A tyrosine on a helix of ribosome modulation factor, a gammaproteobacterial protein, offers a broad aromatic ring to the CDR2 loop of the nanobody studied here. All structures and outcomes that follow come from computation, and none has been checked by experiment.

The target sequence is: MKRQKRDQTERAFVKGYQAGIEGRSKSLCPHESGLARQQWLNGWRESRMDQWDGYSRLAQVQKITNLHPMSMSG

The starting nanobody, of 118 residues, is: QVQLVESGGGLVQPGGSLRLSCAASGFTFSKFTMNWYRQVPGQGLEWVTSIFLFNITRYADSVKGRFTVSRDNPKSTVSLQMNSLKPEDTGVYYCMASKGGEYGIAHWGQGTQVTVSS

Here is the predicted structure of the unmutated complex.
């Protein structure tokens, strides 16, 4: 029982996370209320933060870091 | 101390394959997005692929269907399987770990050279 409920909320988090990575609106959450909705939205929000800097435009990444073709030397 | 070390680069013929690896230490690997970028000499960096939490992946259009990114969280490694390589894939490949939005936390490796030439 506890494991089944925890698995369901973990799946909701993962689904929300995936939706956010795919650029889908949080309004598309399939859960009307309760812990599943809360976890789906939590996953969605976390993914938006990761997506913002994970594959963002190259110019933005270069602003954040000081990149050189010769940085291999340490 | 944060460290990312790429390996697996080399010289390969067009149509060949390479597998790059990136070994990470000094941070909680499983909480970071892992990214591959490449640099062609005389040009800027190009995003290649990212692997997010729960093994969710994204690819640049130029590599879709040919490249596969994967991660091994217990071993703190990310790998890039590169198939059907083209001369245009030539460059220095960098592993990058990122976390958080506006904070812009980014850790970069030293790069590994990939050369695709007849």
């Amino acid at each position: 029982m506890k494991r089944q409920k925890r698995d369901q909320t973990e799946r909701a988090f993962v689904k929300g996370y995936q939706a956010g990575i795919e650029g889908r609106s949080k309004s598309l959450c399939p859960h009307e209320s309760g812990l599943a909705r809360q976890q789906w939205l939590n996953g969605w929000r976390e993914s938006r933060m990761d997506q913002w800097d994970g594959y963002s435009r190259l110019a933005q990444v270069q602003k954040i870091t000081n990149l050189h073709p010769m940085s291999m030397s340490g | 101390q944060v460290q990312l070390v790429e390996s697996g680069g080399g010289l390969v013929q067009p149509g060949g394959s390479l597998r790059l690896s990136c070994a990470a230490s000094g941070f909680t690997f499983s909480k970071f997005t892992m990214n591959w970028y490449r640099q062609v000499p005389g040009q800027g960096l190009e995003w290649v692929t990212s692997i997010f939490l729960f093994n969710i992946t994204r690819y640049a259009d130029s590599v879709k269907g040919r490249f596969t990114v994967s991660r091994d969280n217990p071993k703190s490694t990310v790998s890039l399987q590169m198939n059907s390589l083209k001369p245009e894939d030539t460059g220095v490949y960098y592993c990058m770990a990122s976390k958080g939005g506006e904070y812009g936390i980014a850790h970069w490796g030293q790069g590994t050279q990939v050369t695709v030439s007849s």

Numbering runs sequentially along each chain, without an antibody scheme. Initially, the binder's F52, L53, F54 and I56 surround that tyrosine, target Y17, while framework residues Y37, L45 and W108 cover target L58 and V61. Each mutant is built on and compared with the best design so far, called the parent.

The replacement L53->V in CDR2 is predicted to destabilize the complex. Leucine rests against target Y17 and hydrogen-bonds to it through the backbone. Valine still touches the tyrosine, but the bond disappears and the pose shifts, bringing binder Y94 against target M70. A shorter, beta-branched side chain may seat the loop less well.

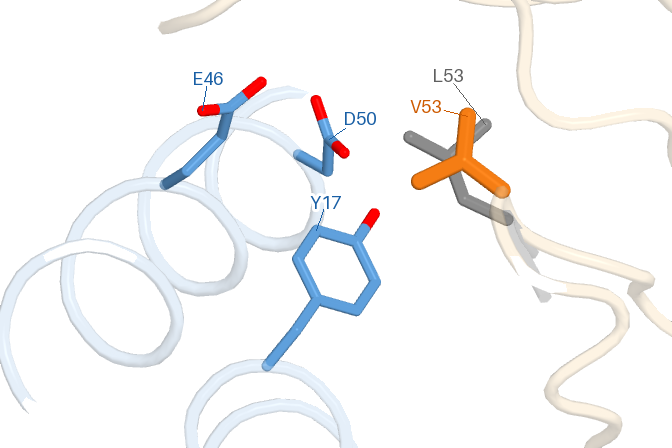
L53->V near target Y17, E46 and D50, with the old side chain gray, the new one orange and target residues blue. These views use one predicted model apiece and draw its polar contacts as dashes; some don't hold up in repeat predictions, and the text doesn't count them.

For N35->H/F52->D/G104->R, which spans all three CDRs, predicted affinity is far lower, and no reliable pose emerges. The parent's F52 lies against target Y17, I21, D50 and Y55, whereas N35 and G104 only graze the target. Exchanging that ring for a carboxylate near an acidic residue is plausibly costly, although the three effects cannot be separated.

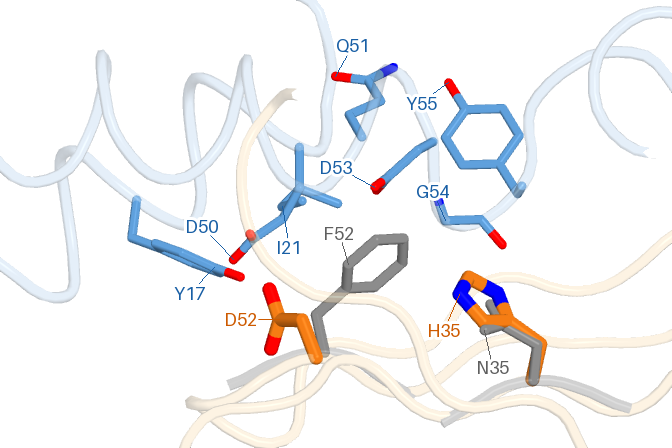
F52->D and N35->H overlaid on the parent's pose, with target Y17, I21, D50 and Y55.

S50->D in CDR2 leaves the score essentially unchanged. Serine only brushes target G54 and Y55, while aspartate forms a salt bridge with target R57. The pose shifts, and binder K99 pairs with the target's D50, but binder R58 loses its hold on target I21. Gains and losses appear to cancel, and the serine stays.

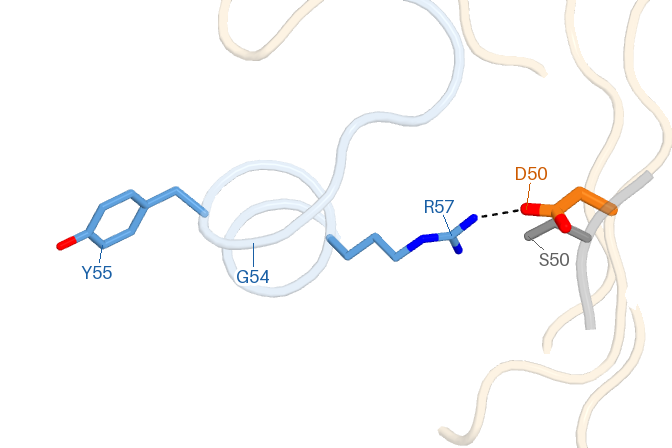
S50->D with target G54, Y55 and R57.

With A106->F in CDR3, predicted affinity is about the same. Alanine has no persistent contact, and the ring only skims target Q60, probably burying too little to matter. Binder W108 gains contact with target M70, but the parent is retained.

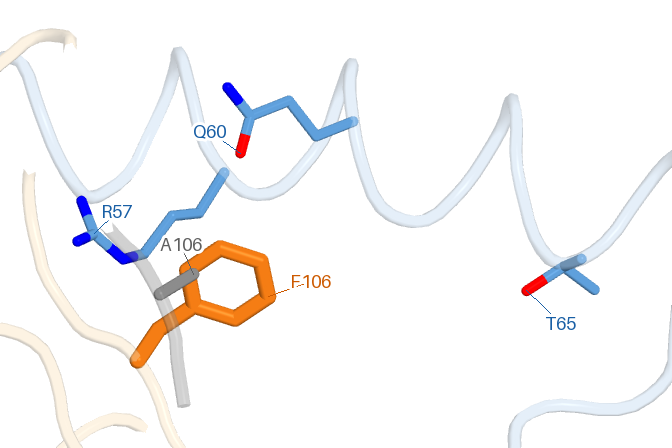
A106->F with target R57, Q60 and T65.

The mutant F54->V/S98->N/G104->M is far inferior by the score and cannot be placed with confidence. In the parent, F54 of CDR2 covers target F13, V14 and Y17, a nonpolar patch that valine is probably too small to span. S98 and G104 in CDR3 hardly reach the target, though their replacements may also contribute.

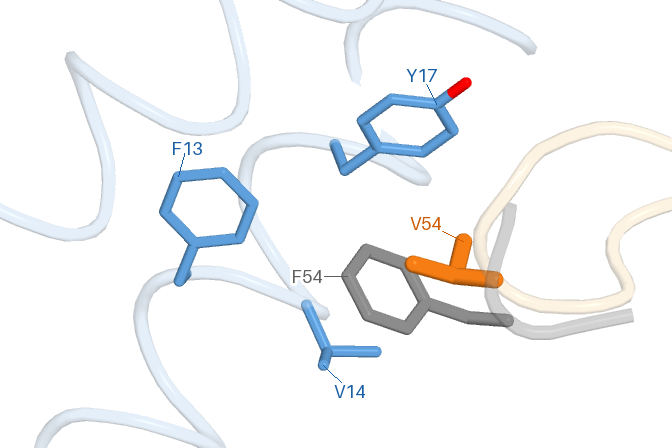
F54->V overlaid on the parent's pose, with target F13, V14 and Y17.

S50->G/L53->S/I56->G is predicted to destabilize the complex severely, leaving no dependable pose. These replacements strip CDR2 of the leucine on target Y17 and the isoleucine on target Y17, Q18 and I21. Lost nonpolar surface and a more flexible loop could both be responsible.

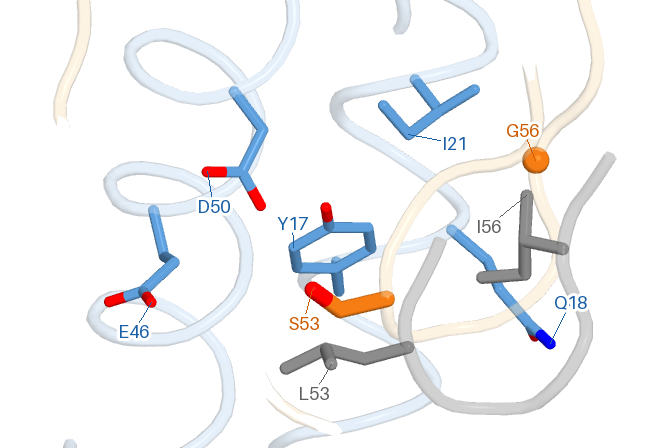
L53->S and I56->G with target Y17, Q18 and I21.

Predicted affinity is higher for F52->Y/I56->D/R58->K, again within CDR2. Tyrosine keeps the phenylalanine's contacts with target Y17, I21 and D50, and exchanges Y55 for Q51. Aspartate retains I21 among the isoleucine's partners, though it sits near the like-charged target E22. Lysine preserves the arginine's hydrogen bond to the I21 backbone and bonds to Q51 in place of Y55. Binder F54 also reaches target Q18. The credit belongs to the set, and this mutant becomes the parent.

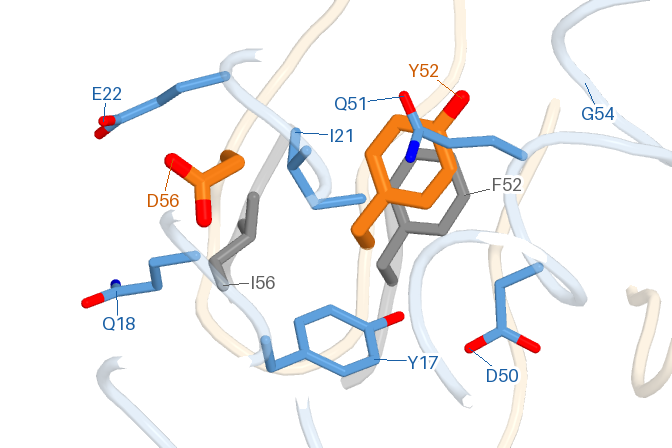
F52->Y and I56->D with target Y17, Q18, I21, E22 and Q51.

On this new background, S50->D is predicted to stabilize the complex. Serine has no lasting contact here, and aspartate again pairs with target R57. As the pose shifts, binder Y37 hydrogen-bonds to R57, the F54 backbone bonds to target Q18, and K99 meets the target's D50. Binder Y52 leaves target Y17 and D50, and E102 leaves target W52. The same salt bridge brought no net benefit earlier, so its value seems to depend on the surrounding loop. The replacement is carried forward, giving a parent with four changes.

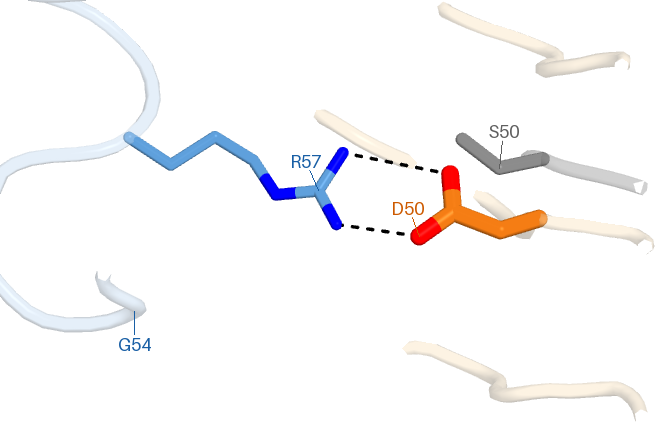
S50->D in the triple mutant, with target G54 and R57.

Y52->M gives a much lower predicted affinity and no trustworthy pose. The binder's tyrosine lies against target I21 and Q51. Methionine is nonpolar but flexible, and presumably cannot supply the same flat, rigid surface.

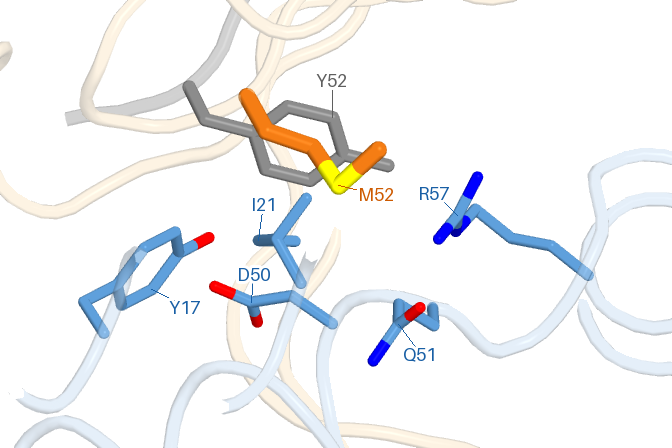
Y52->M with target Y17, I21, D50, Q51 and R57.

The mutant F54->I is markedly inferior by the score. Isoleucine still touches target Y17 and Q18, but gives up F13, V14 and the backbone hydrogen bond to Q18. The bond between binder Y37 and target R57 also goes. Hydrophobicity alone thus seems insufficient, and the reach of the ring is probably what suits this helix.

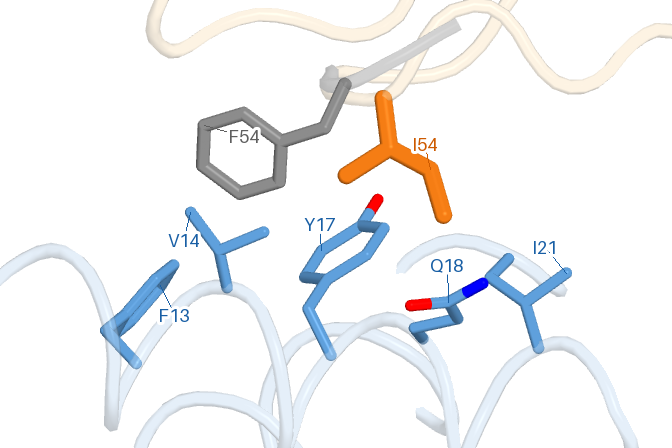
F54->I with target F13, V14, Y17, Q18 and I21.

Y52->L is predicted to destabilize the complex strongly. Leucine keeps target I21 and trades Q51 for Y17 and D50. In the shifted pose, however, binder Y37 and W47 both disengage from target R57, and the F54 backbone loses target Q18. Together with the methionine result, this suggests that an aromatic ring here helps to align the wider interface.

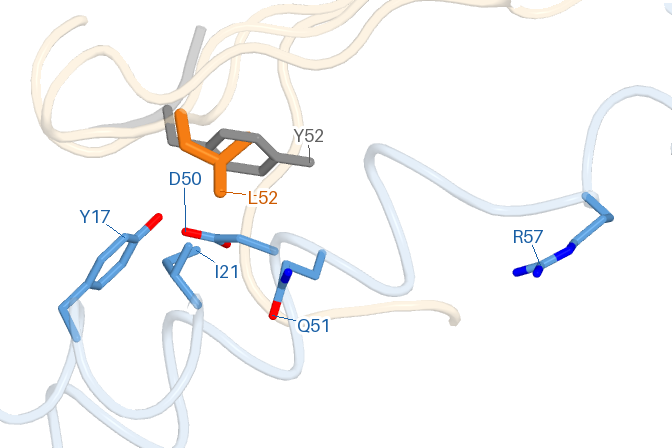
Y52->L with target Y17, I21, D50, Q51 and R57.

Predicted affinity falls steeply with G101->D in CDR3, and the pose becomes uncertain. The glycine makes a main-chain hydrogen bond with the backbone of target M49. Aspartate may hinder that close approach or the loop conformation it requires, and would bring negative charge near the target's D50.

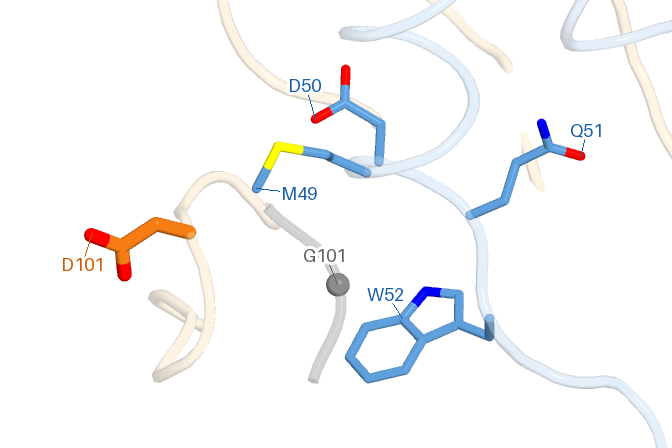
G101->D overlaid on the parent's pose, with target M49, D50, Q51 and W52.

By the score, K58->W is greatly inferior, with no convincing placement. The binder's lysine hydrogen-bonds to target Q51. A bulky, neutral indole probably fits poorly where lysine, like the original arginine, extends a flexible, positively charged donor.

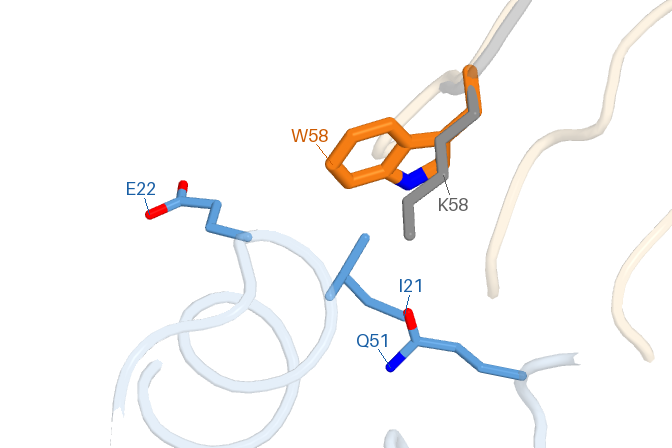
K58->W overlaid on the parent's pose, with target I21, E22 and Q51.

The combination Y52->S/L53->F/G104->H has a far lower predicted affinity and yields no well-defined complex. It removes the ring from target I21 and Q51, enlarges the residue on target Y17, and adds bulk where glycine just reaches target I64. The single replacements at binder position 52 make loss of the ring a likely cause, but the other two remain untested alone.

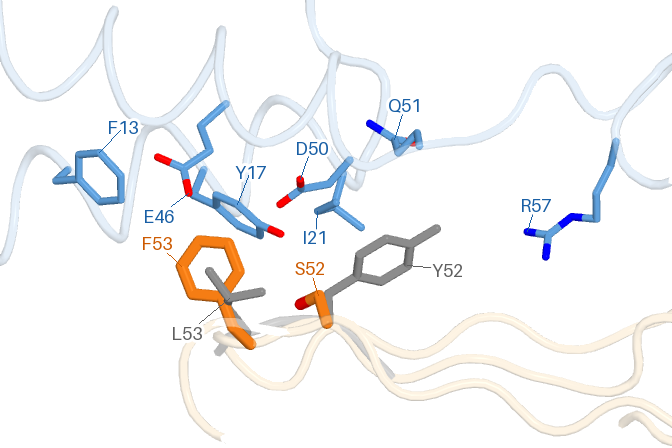
L53->F and Y52->S overlaid on the parent's pose, with target Y17, I21 and Q51.

H107->F in CDR3 is predicted neither to stabilize nor to destabilize the complex appreciably. Neither side chain makes sustained contact with the target, which is consistent with that indifference, and the histidine is kept.

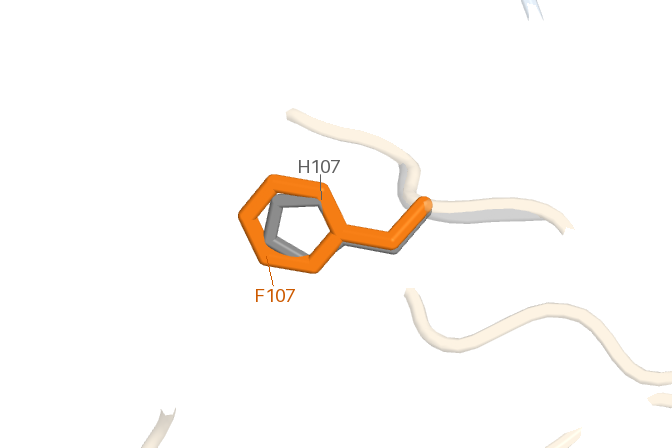
H107->F, with no target residue close enough to be drawn.

Restoring the original residue through D56->I lowers predicted affinity sharply. In the parent, aspartate hydrogen-bonds to target Q18 and lies against Q18 and I21. Isoleucine touches Y17, Q18 and I21 without that bond. Binder F54 also loses Q18 and Y52 loses target Q51, despite new contacts from CDR3 to target M49 and W52. In this background, the polar link to Q18 apparently outweighs any repulsion from target E22.

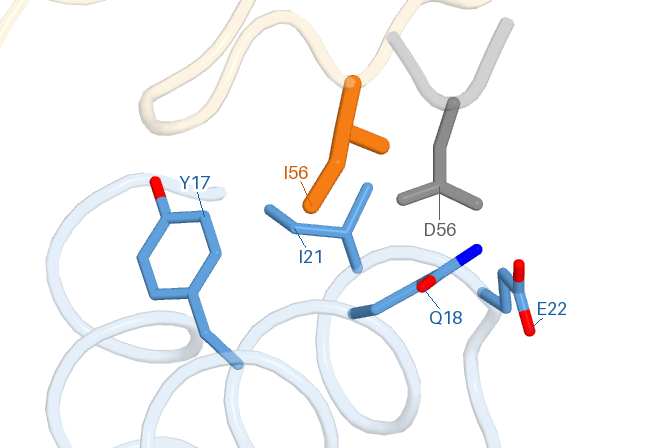
D56->I with target Y17, Q18, I21 and E22.

The best design overall is therefore S50->D/F52->Y/I56->D/R58->K, with every change in CDR2. It is far superior to the starting nanobody by the score, and its interface is modelled with confidence.

Its sequence is: QVQLVESGGGLVQPGGSLRLSCAASGFTFSKFTMNWYRQVPGQGLEWVTDIYLFNDTKYADSVKGRFTVSRDNPKSTVSLQMNSLKPEDTGVYYCMASKGGEYGIAHWGQGTQVTVSS

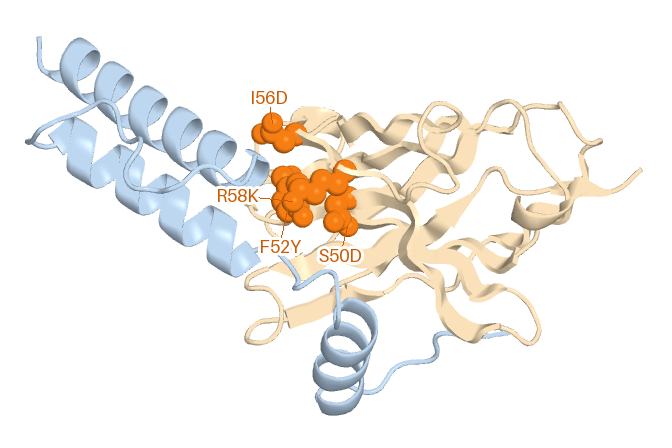
The final complex, with the target pale blue, the binder pale orange and side chains that differ from the start as orange spheres.

The predictions favor a binder whose CDR2 combines aromatic packing with well-placed polar groups. Binder position 54 calls for a ring that spans target F13, V14, Y17 and Q18, and position 52 for a ring against I21 and Q51. Leucine is preferred to valine at position 53, beside target Y17. Around this core, the models favor aspartate at 56 for target Q18, lysine at 58 for target Q51 and, once the rest of the loop is in place, aspartate at 50 for target R57.

Outside CDR2, the favored model keeps G101 against the backbone of target M49, and K99 paired with target E46 and D50. Framework Y37, W47 and W108 cover the region of target R57, L58 and V61, although neither they nor K99 were varied. The replacements to avoid are aliphatic side chains at 52 or 54, tryptophan at 58, aspartate at 101 and a return to isoleucine at 56. Adding phenylalanine at 106 or 107, where it finds little or no target surface, brings no predicted benefit.